The target is a nuclear transport factor 2 family protein from Staphylococcaceae: MPHVHLLAAWQNNNIEKIKEIIDKNVQTNIIYDDGIKYEQGYDEFIAGIQRCLDETKSSNLEWQFDVMHKTERGTANVVIIKISRGDEHYNVSEKAALCIFTFETVGEKDRKLIRAYVEKGVANN

The starting design is a 93-residue minibinder: MRGRLEADKVYYQEVIALLNQRLSILQNEKDLEKIIAKAKLIEERPYWKLFVEKFKVATTIENPEDDILIVKFYIAQMKRFLFFTEKALRRLN

Predicted starting complex, target first:
């Protein structure tokens, strides 16, 4: 459920909604195409998402989201998602991002993204 | 194989139609109580119930702006699945 809200906001370029869904204390680990890992907090993670949205918005490509697995650890929801881009005929780019997103209830009601592990540059198959 | 693909095609087509109906209600109706009432008619449809069960759908009718985003997301997902189902059917011909 919370992953659908995040992906829907992502697909619609709604950065303000994305900012609401991601916890201010989010812990992220992003591995880039060169294999180097970067630990990022909220501001860096949001900035990276904004750049990706801007790049895709200026292209003929559309986001494609493949929810590969959903599981839980206690009250936390853990979702494995492949994020890629494709053209109007769904021909996808050769590379994708493989993501493990963890959502947890923060405060009283809404589950927020509290942890993200992202492998960029993986084969899109 | 063909029978399964034809059933999937019909399923995706019907779900897209229901999602478009819901989107139209959300975009054109301003009264929340009327939105909920009209959405309930859609939610009673068999294909909607199958869609909810298969994808564990969560829509947020009490917040129509969020629901619009979610409905658009599912429309895009169903259209992609329909495209590949139709492609697979063409390859069997």

The site spans a helical stretch of the target, including Val4, His5, Leu7 and Ala8, a strand carrying Gln64, Phe65 and Asp66, and a loop with His89 and Tyr90. The binder meets it mainly through its fourth helix. Every structure and binding effect described here comes from computational prediction, and none has been measured. Each mutant is built on the running best, initially the starting design.

Problem: What does Ala58Ser + Asp66Gln + Lys72Gly do to the binder?

Solution: It is predicted to be damaging. Binder Asp66 trades its salt bridge with target Lys17 for a glutamine hydrogen bond to target His5, and loop residue 58 leaves target Met1. Gly72 keeps the backbone hydrogen bond to target Gln11. The lost charge pair is a plausible cause, though the mutations are not separated.

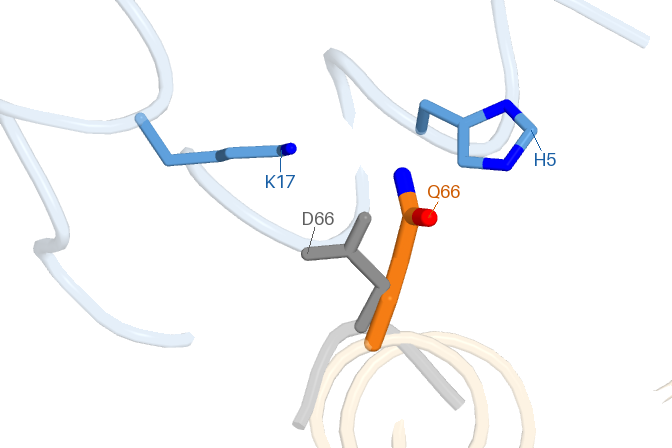
Asp66Gln is shown with the old side chain in gray, the new one in orange, and target His5 and Lys17 in blue. Only one of the repeated predictions is pictured each time, with dashes for its possible hydrogen bonds; the text follows the consensus of the predictions, so the two can differ.

Problem: How does Ile70Thr fare?

Solution: The prediction is that it is damaging. Ile70, on the binder's fourth helix, rests against target Val4 and His5, whereas threonine only grazes them and Ala8. A smaller, polar side chain probably covers this patch poorly.

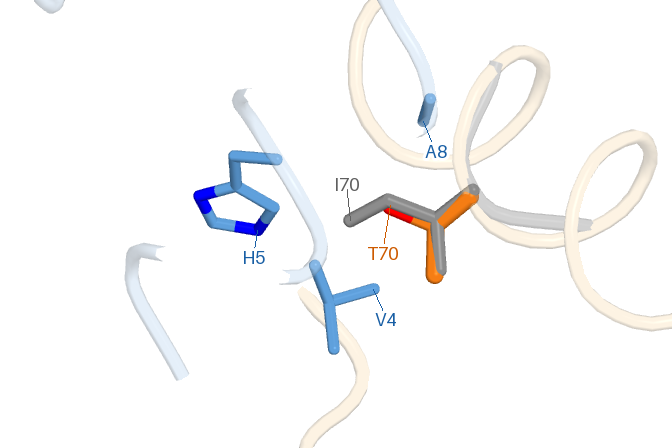
Ile70Thr appears beside target Val4, H​is5 and Ala8.

Problem: What about Ile70Val at the same position?

Solution: This is predicted to be tolerated, with no gain, so the starting design stays. Valine keeps the packing against target Val4 and His5, although binder Ala58 slips off target Met1. Since valine and threonine are similar in size, nonpolar character seems to matter more here than isoleucine's extra carbon.

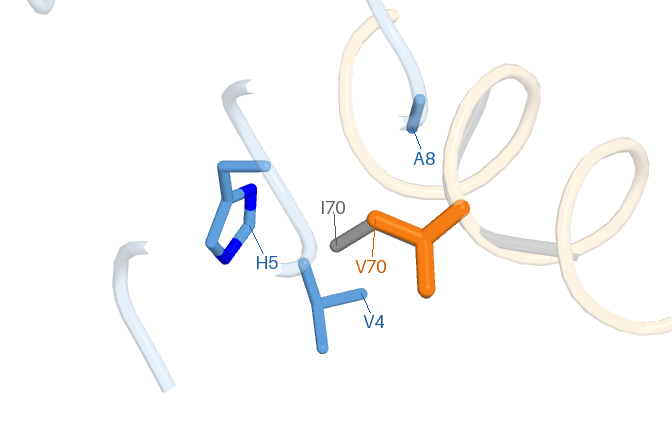
Ile70Val is drawn with target Val4, His5 and Ala8.

Problem: What follows from Leu69Val + Lys79Glu + Arg80Gln?

Solution: The mutant is predicted to be severely damaging. Beforehand, binder Leu69 touches target Asn12 and Lys79 skims target Tyr90. Binder Arg80 does much more, lying against target Gln64 and Tyr90, hydrogen bonding to the Phe65 backbone and pairing with target Asp66. Glutamine cannot supply that charge, which makes it a suspect, but the mutant has no reliable placement to inspect.

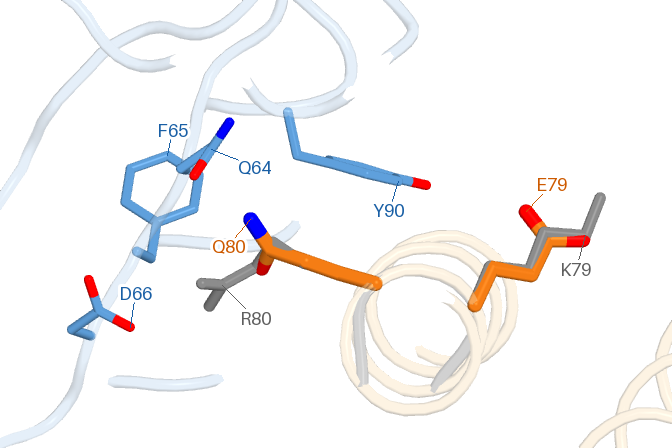
Arg80Gln and Lys79Glu are overlaid on the earlier pose, near target Gln64, Phe65, Asp66 and Tyr90.

Problem: Does Lys56Gly change anything?

Solution: It is predicted to be tolerated, essentially neutral, and is not kept. The lysine, in a binder loop, only brushes target Lys70, and the glycine only brushes target Met1, so there seems little to lose.

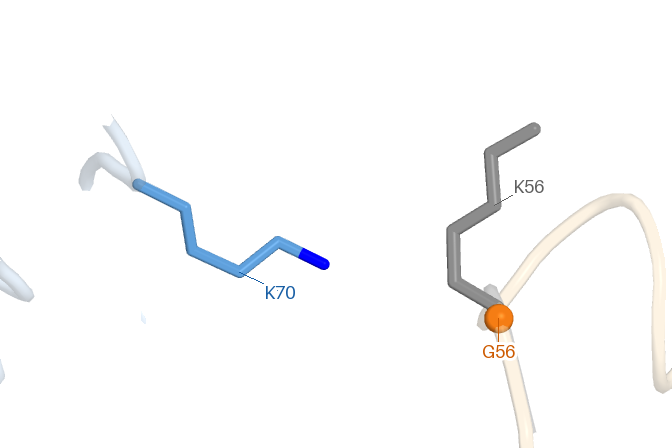
Lys56Gly is shown near target Lys70.

Problem: What is the effect of Thr60Tyr + Ile70Pro + Phe84Thr?

Solution: Together they are predicted to be highly damaging. In the running best, binder loop residue Thr60 grazes target His5, Ile70 covers target Val4 and His5, and Phe84 leans on target Tyr90. The mutant cannot be positioned with confidence. Proline lacks the backbone amide hydrogen that a helix relies on and may distort the binding helix, though the other mutations could contribute.

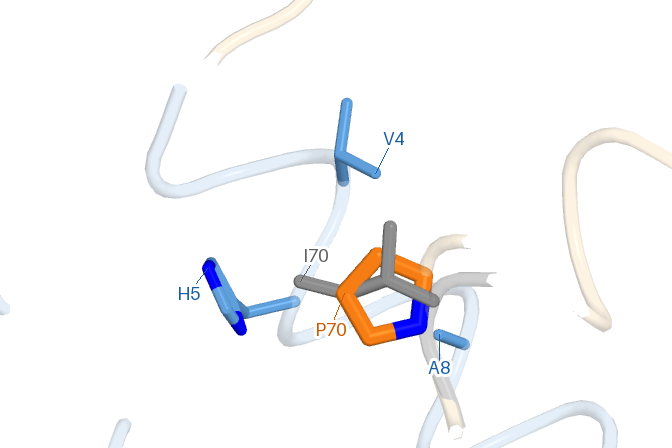
Ile70Pro appears with target Val4, His5 and Ala8.

Problem: How does Ile70Val + Lys79Arg + Phe84Tyr compare?

Solution: The trio is predicted to be tolerated, leaving the running best unchanged. Each binder residue keeps its chemical character and its role: Val70 sits on target Val4 and His5, Arg79 stays at the fringe of target Tyr90, and Tyr84 still offers that residue an aromatic ring.

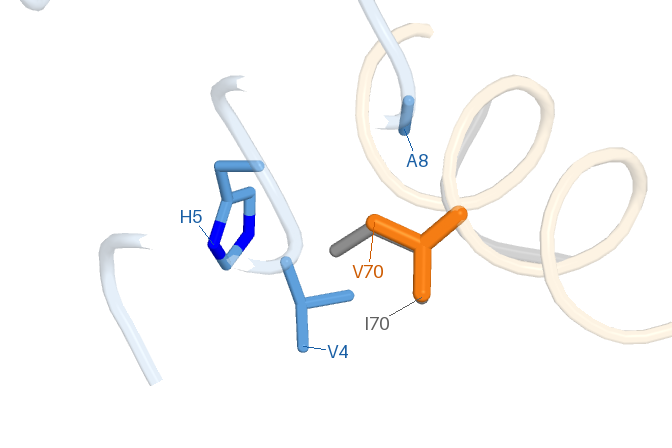
Target Val4, His5 and Ala8 are drawn around Ile70Val.

Problem: What happens with Thr60Ile + Ala76Gly + Lys79Arg?

Solution: This set is predicted to be damaging. Binder residue 60 loses its faint touch on target His5, and residue 76 now skims target Tyr90 instead of Gln11. Binder Ala58 also leaves target Met1, and Lys72 loses its backbone bond to target Gln11. Arg79, still peripheral, was in the previous tolerated mutant, so one reasonable guess is that flexible glycine loosens the helix.

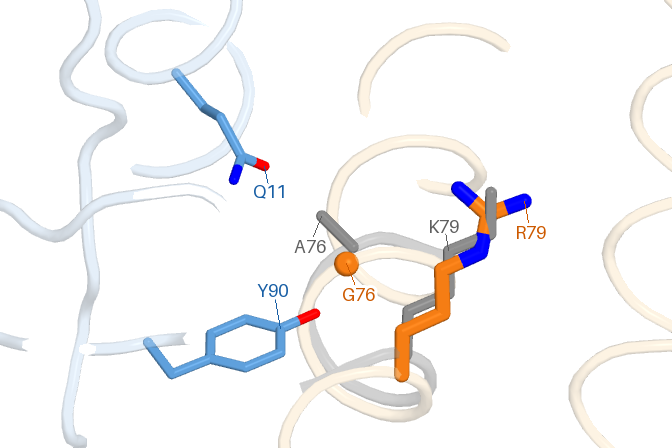
Lys79Arg and Ala76Gly are shown with target Gln11 and Tyr90.

Problem: What does Phe73Tyr do?

Solution: It is predicted to be advantageous, and this mutant becomes the running best. Both rings, midway along the binding helix, nestle among target Val4, Leu7, Ala8 and Phe65, while binder Ala58 loses contact with target Met1. This hydrophobic patch suits an aromatic ring, but the contacts do not explain why the added hydroxyl helps.

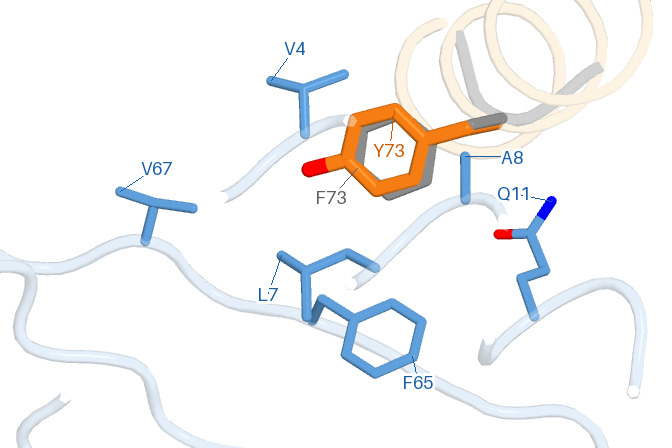
Phe73Tyr is drawn among target Val4, Leu7, Ala8, Gln11, Phe65 and Val67.

Problem: Where does Lys56Asp + Ala58Asp lead?

Solution: The pair is predicted to be advantageous and is carried forward. In the Tyr73 design, binder Lys56 lies against target Met1, whereas Asp56 only lightly touches target Met1 and Lys70. Position 58 has no stable contact before or after. A more negative binder loop may suit the positive target Lys70, but neither mutation can be credited alone.

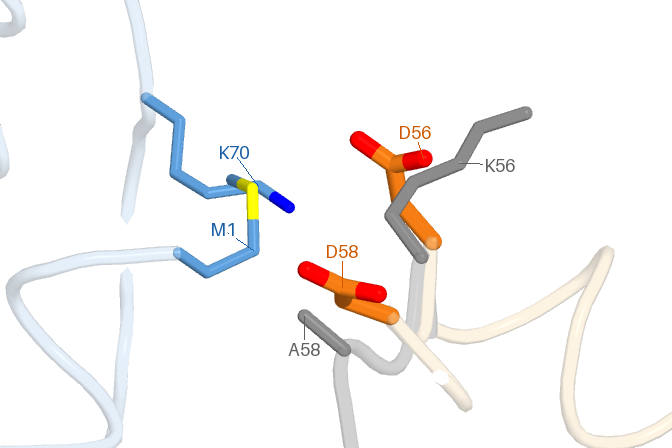
Lys56Asp and Ala58Asp appear with target Met1 and Lys70.

Problem: How does the binder respond to Tyr73Phe + Tyr74Phe + Phe83Leu?

Solution: These mutations are predicted to be strongly damaging. The rings at binder positions 73 and 74 keep their partners, but Leu83 reaches only target Tyr90, where phenylalanine also met His89. Binder Phe84 comes away from target Tyr90 too. Reversing the favorable Phe73Tyr probably costs something, and thinner packing against the target loop may add to it.

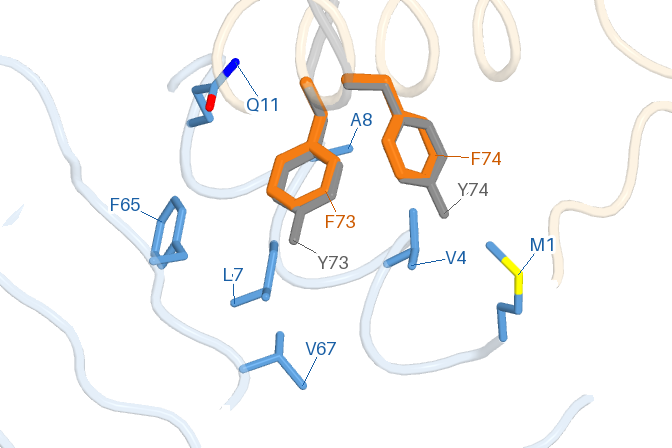
Tyr73Phe and Tyr74Phe are shown with target Met1, Val4, Leu7, Ala8, Gln11, Phe65 and Val67.

Problem: What comes of Asp67Glu + Ile70Val + Val71Ala?

Solution: Predicted to be advantageous, this mutant takes over as the running best. Binder Asp67 has no lasting target contact, but the longer Glu67 hydrogen bonds to target His5. Val70 preserves the packing on target Val4 and His5, and position 71 stays clear of the target. Because Ile70Val alone was neutral earlier, the new bond is a likely explanation, although Val71Ala may contribute.

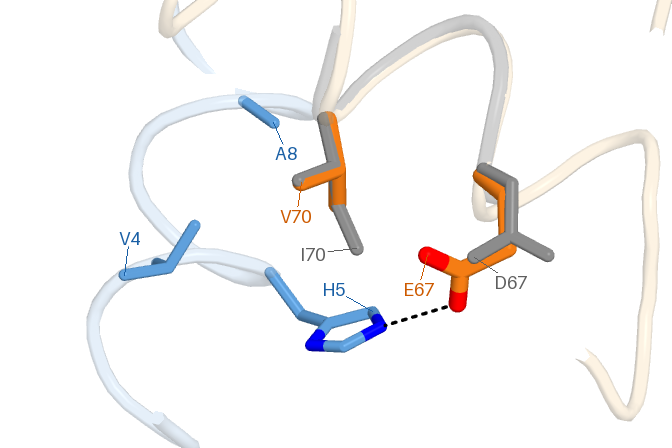
Ile70Val and Asp67Glu are drawn beside target Val4, His5 and Ala8.

Problem: What about Phe55Asp + Tyr74Leu + Phe84Tyr?

Solution: The combination is predicted to be damaging. Leu74 gives up the tyrosine's contact with target Val4, and binder Lys72 loses its backbone bond to target Gln11. Residue 55, in the binder's third helix, remains marginal, brushing target Met1 as well as Lys70, and Tyr84 still meets target Tyr90. Losing the ring at 74 may be responsible, though the charge at 55 could also matter.

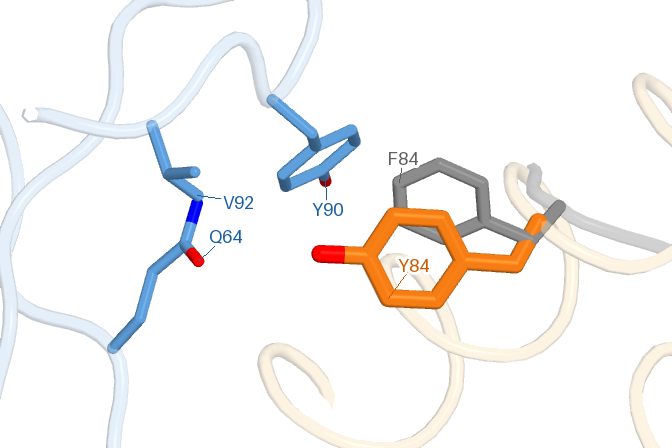
Phe84Tyr appears with target Gln64, Tyr90 and Val92.

Problem: How does Tyr74Trp + Phe84Val turn out?

Solution: It is predicted to be tolerated, about level with the running best, and is not adopted. Trp74 maintains the contact with target Val4, consistent with a large ring being useful there. Val84 no longer holds on to target Tyr90, suggesting that this contact is dispensable, unless the tryptophan compensates.

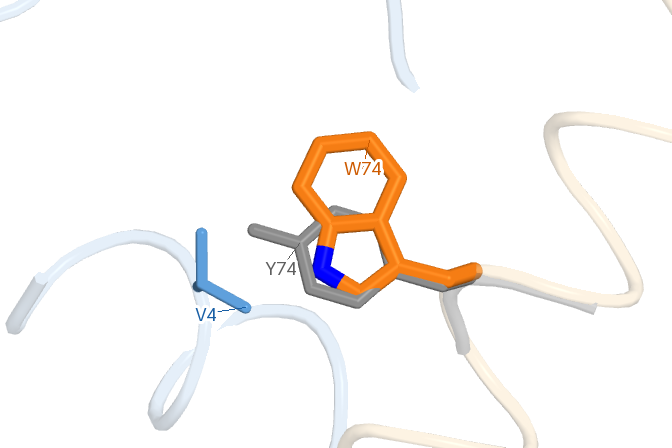
Tyr74Trp is shown next to target Val4.

Problem: What is the result of Lys72Ser + Arg80Asn?

Solution: The pair is predicted to be severely damaging. Asn80 still touches target Tyr90 but loses arginine's salt bridge to target Asp66, its bond to the Phe65 backbone and its packing on Gln64. Binder Gln77 also lets go of that backbone, and Ser72 merely grazes target Gln11 and Asn12, without the former backbone bond. Short, neutral asparagine seems unable to anchor the helix to the strand, though serine may share the blame.

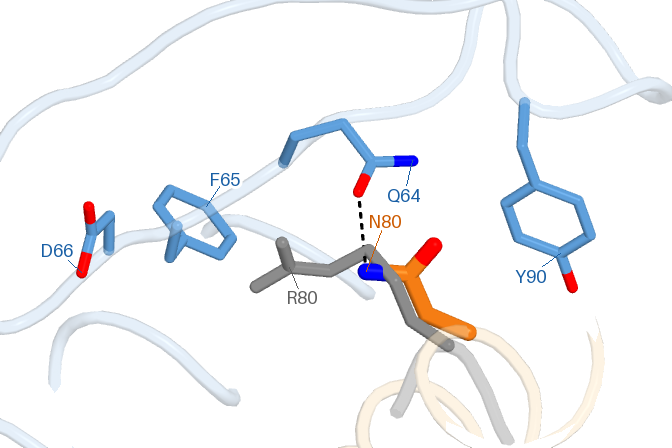
Arg80Asn is drawn with target Gln64, Phe65, Asp66 and Tyr90.

Problem: What does Asp56Glu do?

Solution: The swap is predicted to be tolerated, with no real change, so aspartate stays. In the current running best, binder Asp56 forms a salt bridge with target Lys70, and glutamate does the same. The loop apparently accommodates either length of acid.

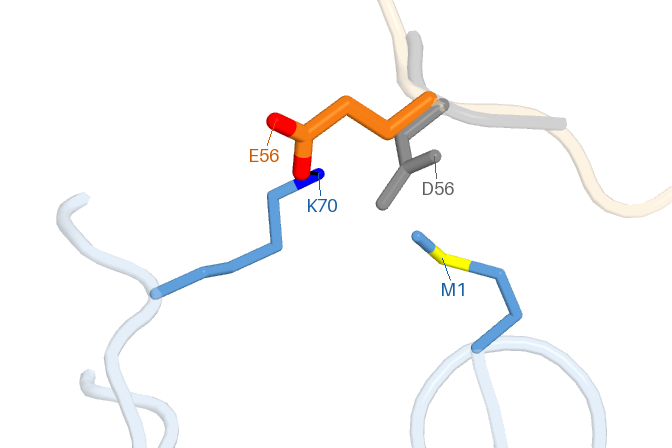
Asp56Glu appears near target Met1 and Lys70.

Problem: How does Leu69Tyr + Tyr73Gln + Phe83Tyr fare?

Solution: This mutant is predicted to be very damaging. In the running best, binder Leu69 fits against target Ala8, Asn12 and Asn14, Tyr73 covers the hydrophobic patch, and Phe83 meets target His89 and Tyr90. No trustworthy arrangement emerges for the mutant. Polar glutamine probably replaces the central ring poorly, and tyrosine may crowd position 69, but their effects cannot be separated.

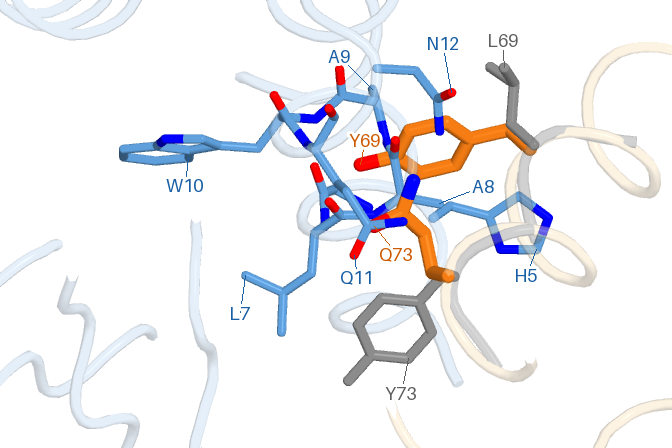
Tyr73Gln and Leu69Tyr are overlaid on the earlier pose, beside target residues His5 through Asn12.

The best design overall carries Lys56Asp + Ala58Asp + Asp67Glu + Ile70Val + Val71Ala + Phe73Tyr. It is predicted to be far better than the start, and its interface is modelled with confidence.

Its sequence is: MRGRLEADKVYYQEVIALLNQRLSILQNEKDLEKIIAKAKLIEERPYWKLFVEKFDVDTTIENPEDEILVAKYYIAQMKRFLFFTEKALRRLN

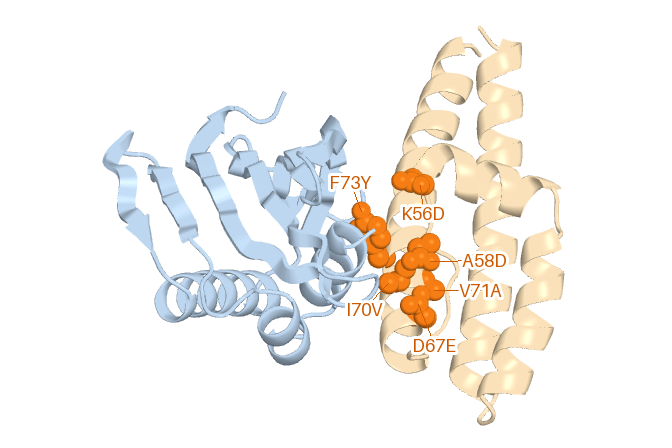
The final complex shows the target in pale blue, the binder in pale orange, and side chains that differ from the start as orange spheres.

The predictions favor a binder whose fourth helix joins the target's hydrophobic patch to the neighboring strand. Binder position 73 wants an aromatic ring, preferably tyrosine, against target Val4, Leu7, Ala8 and Phe65. Position 80 appears to want arginine's reach and charge for target Asp66 and the Phe65 backbone, supported by binder Gln77. Nonpolar isoleucine or valine suits binder position 70, and a large ring seems to suit 74. The best design also retains Leu69 against the target's helical stretch and Phe83 against its loop, while position 84 looks more forgiving.

Around that core, the favored designs carry acids: binder Asp66 for target Lys17, Glu67 for target His5, and aspartate or glutamate at 56 for target Lys70. The predictions argue against polar threonine at binder position 70. With less certainty, because these mutations came in groups, they also discourage proline at 70, glycine at 76, removing the rings at 73, 74 or 83, and putting a shorter, neutral side chain in place of Arg80.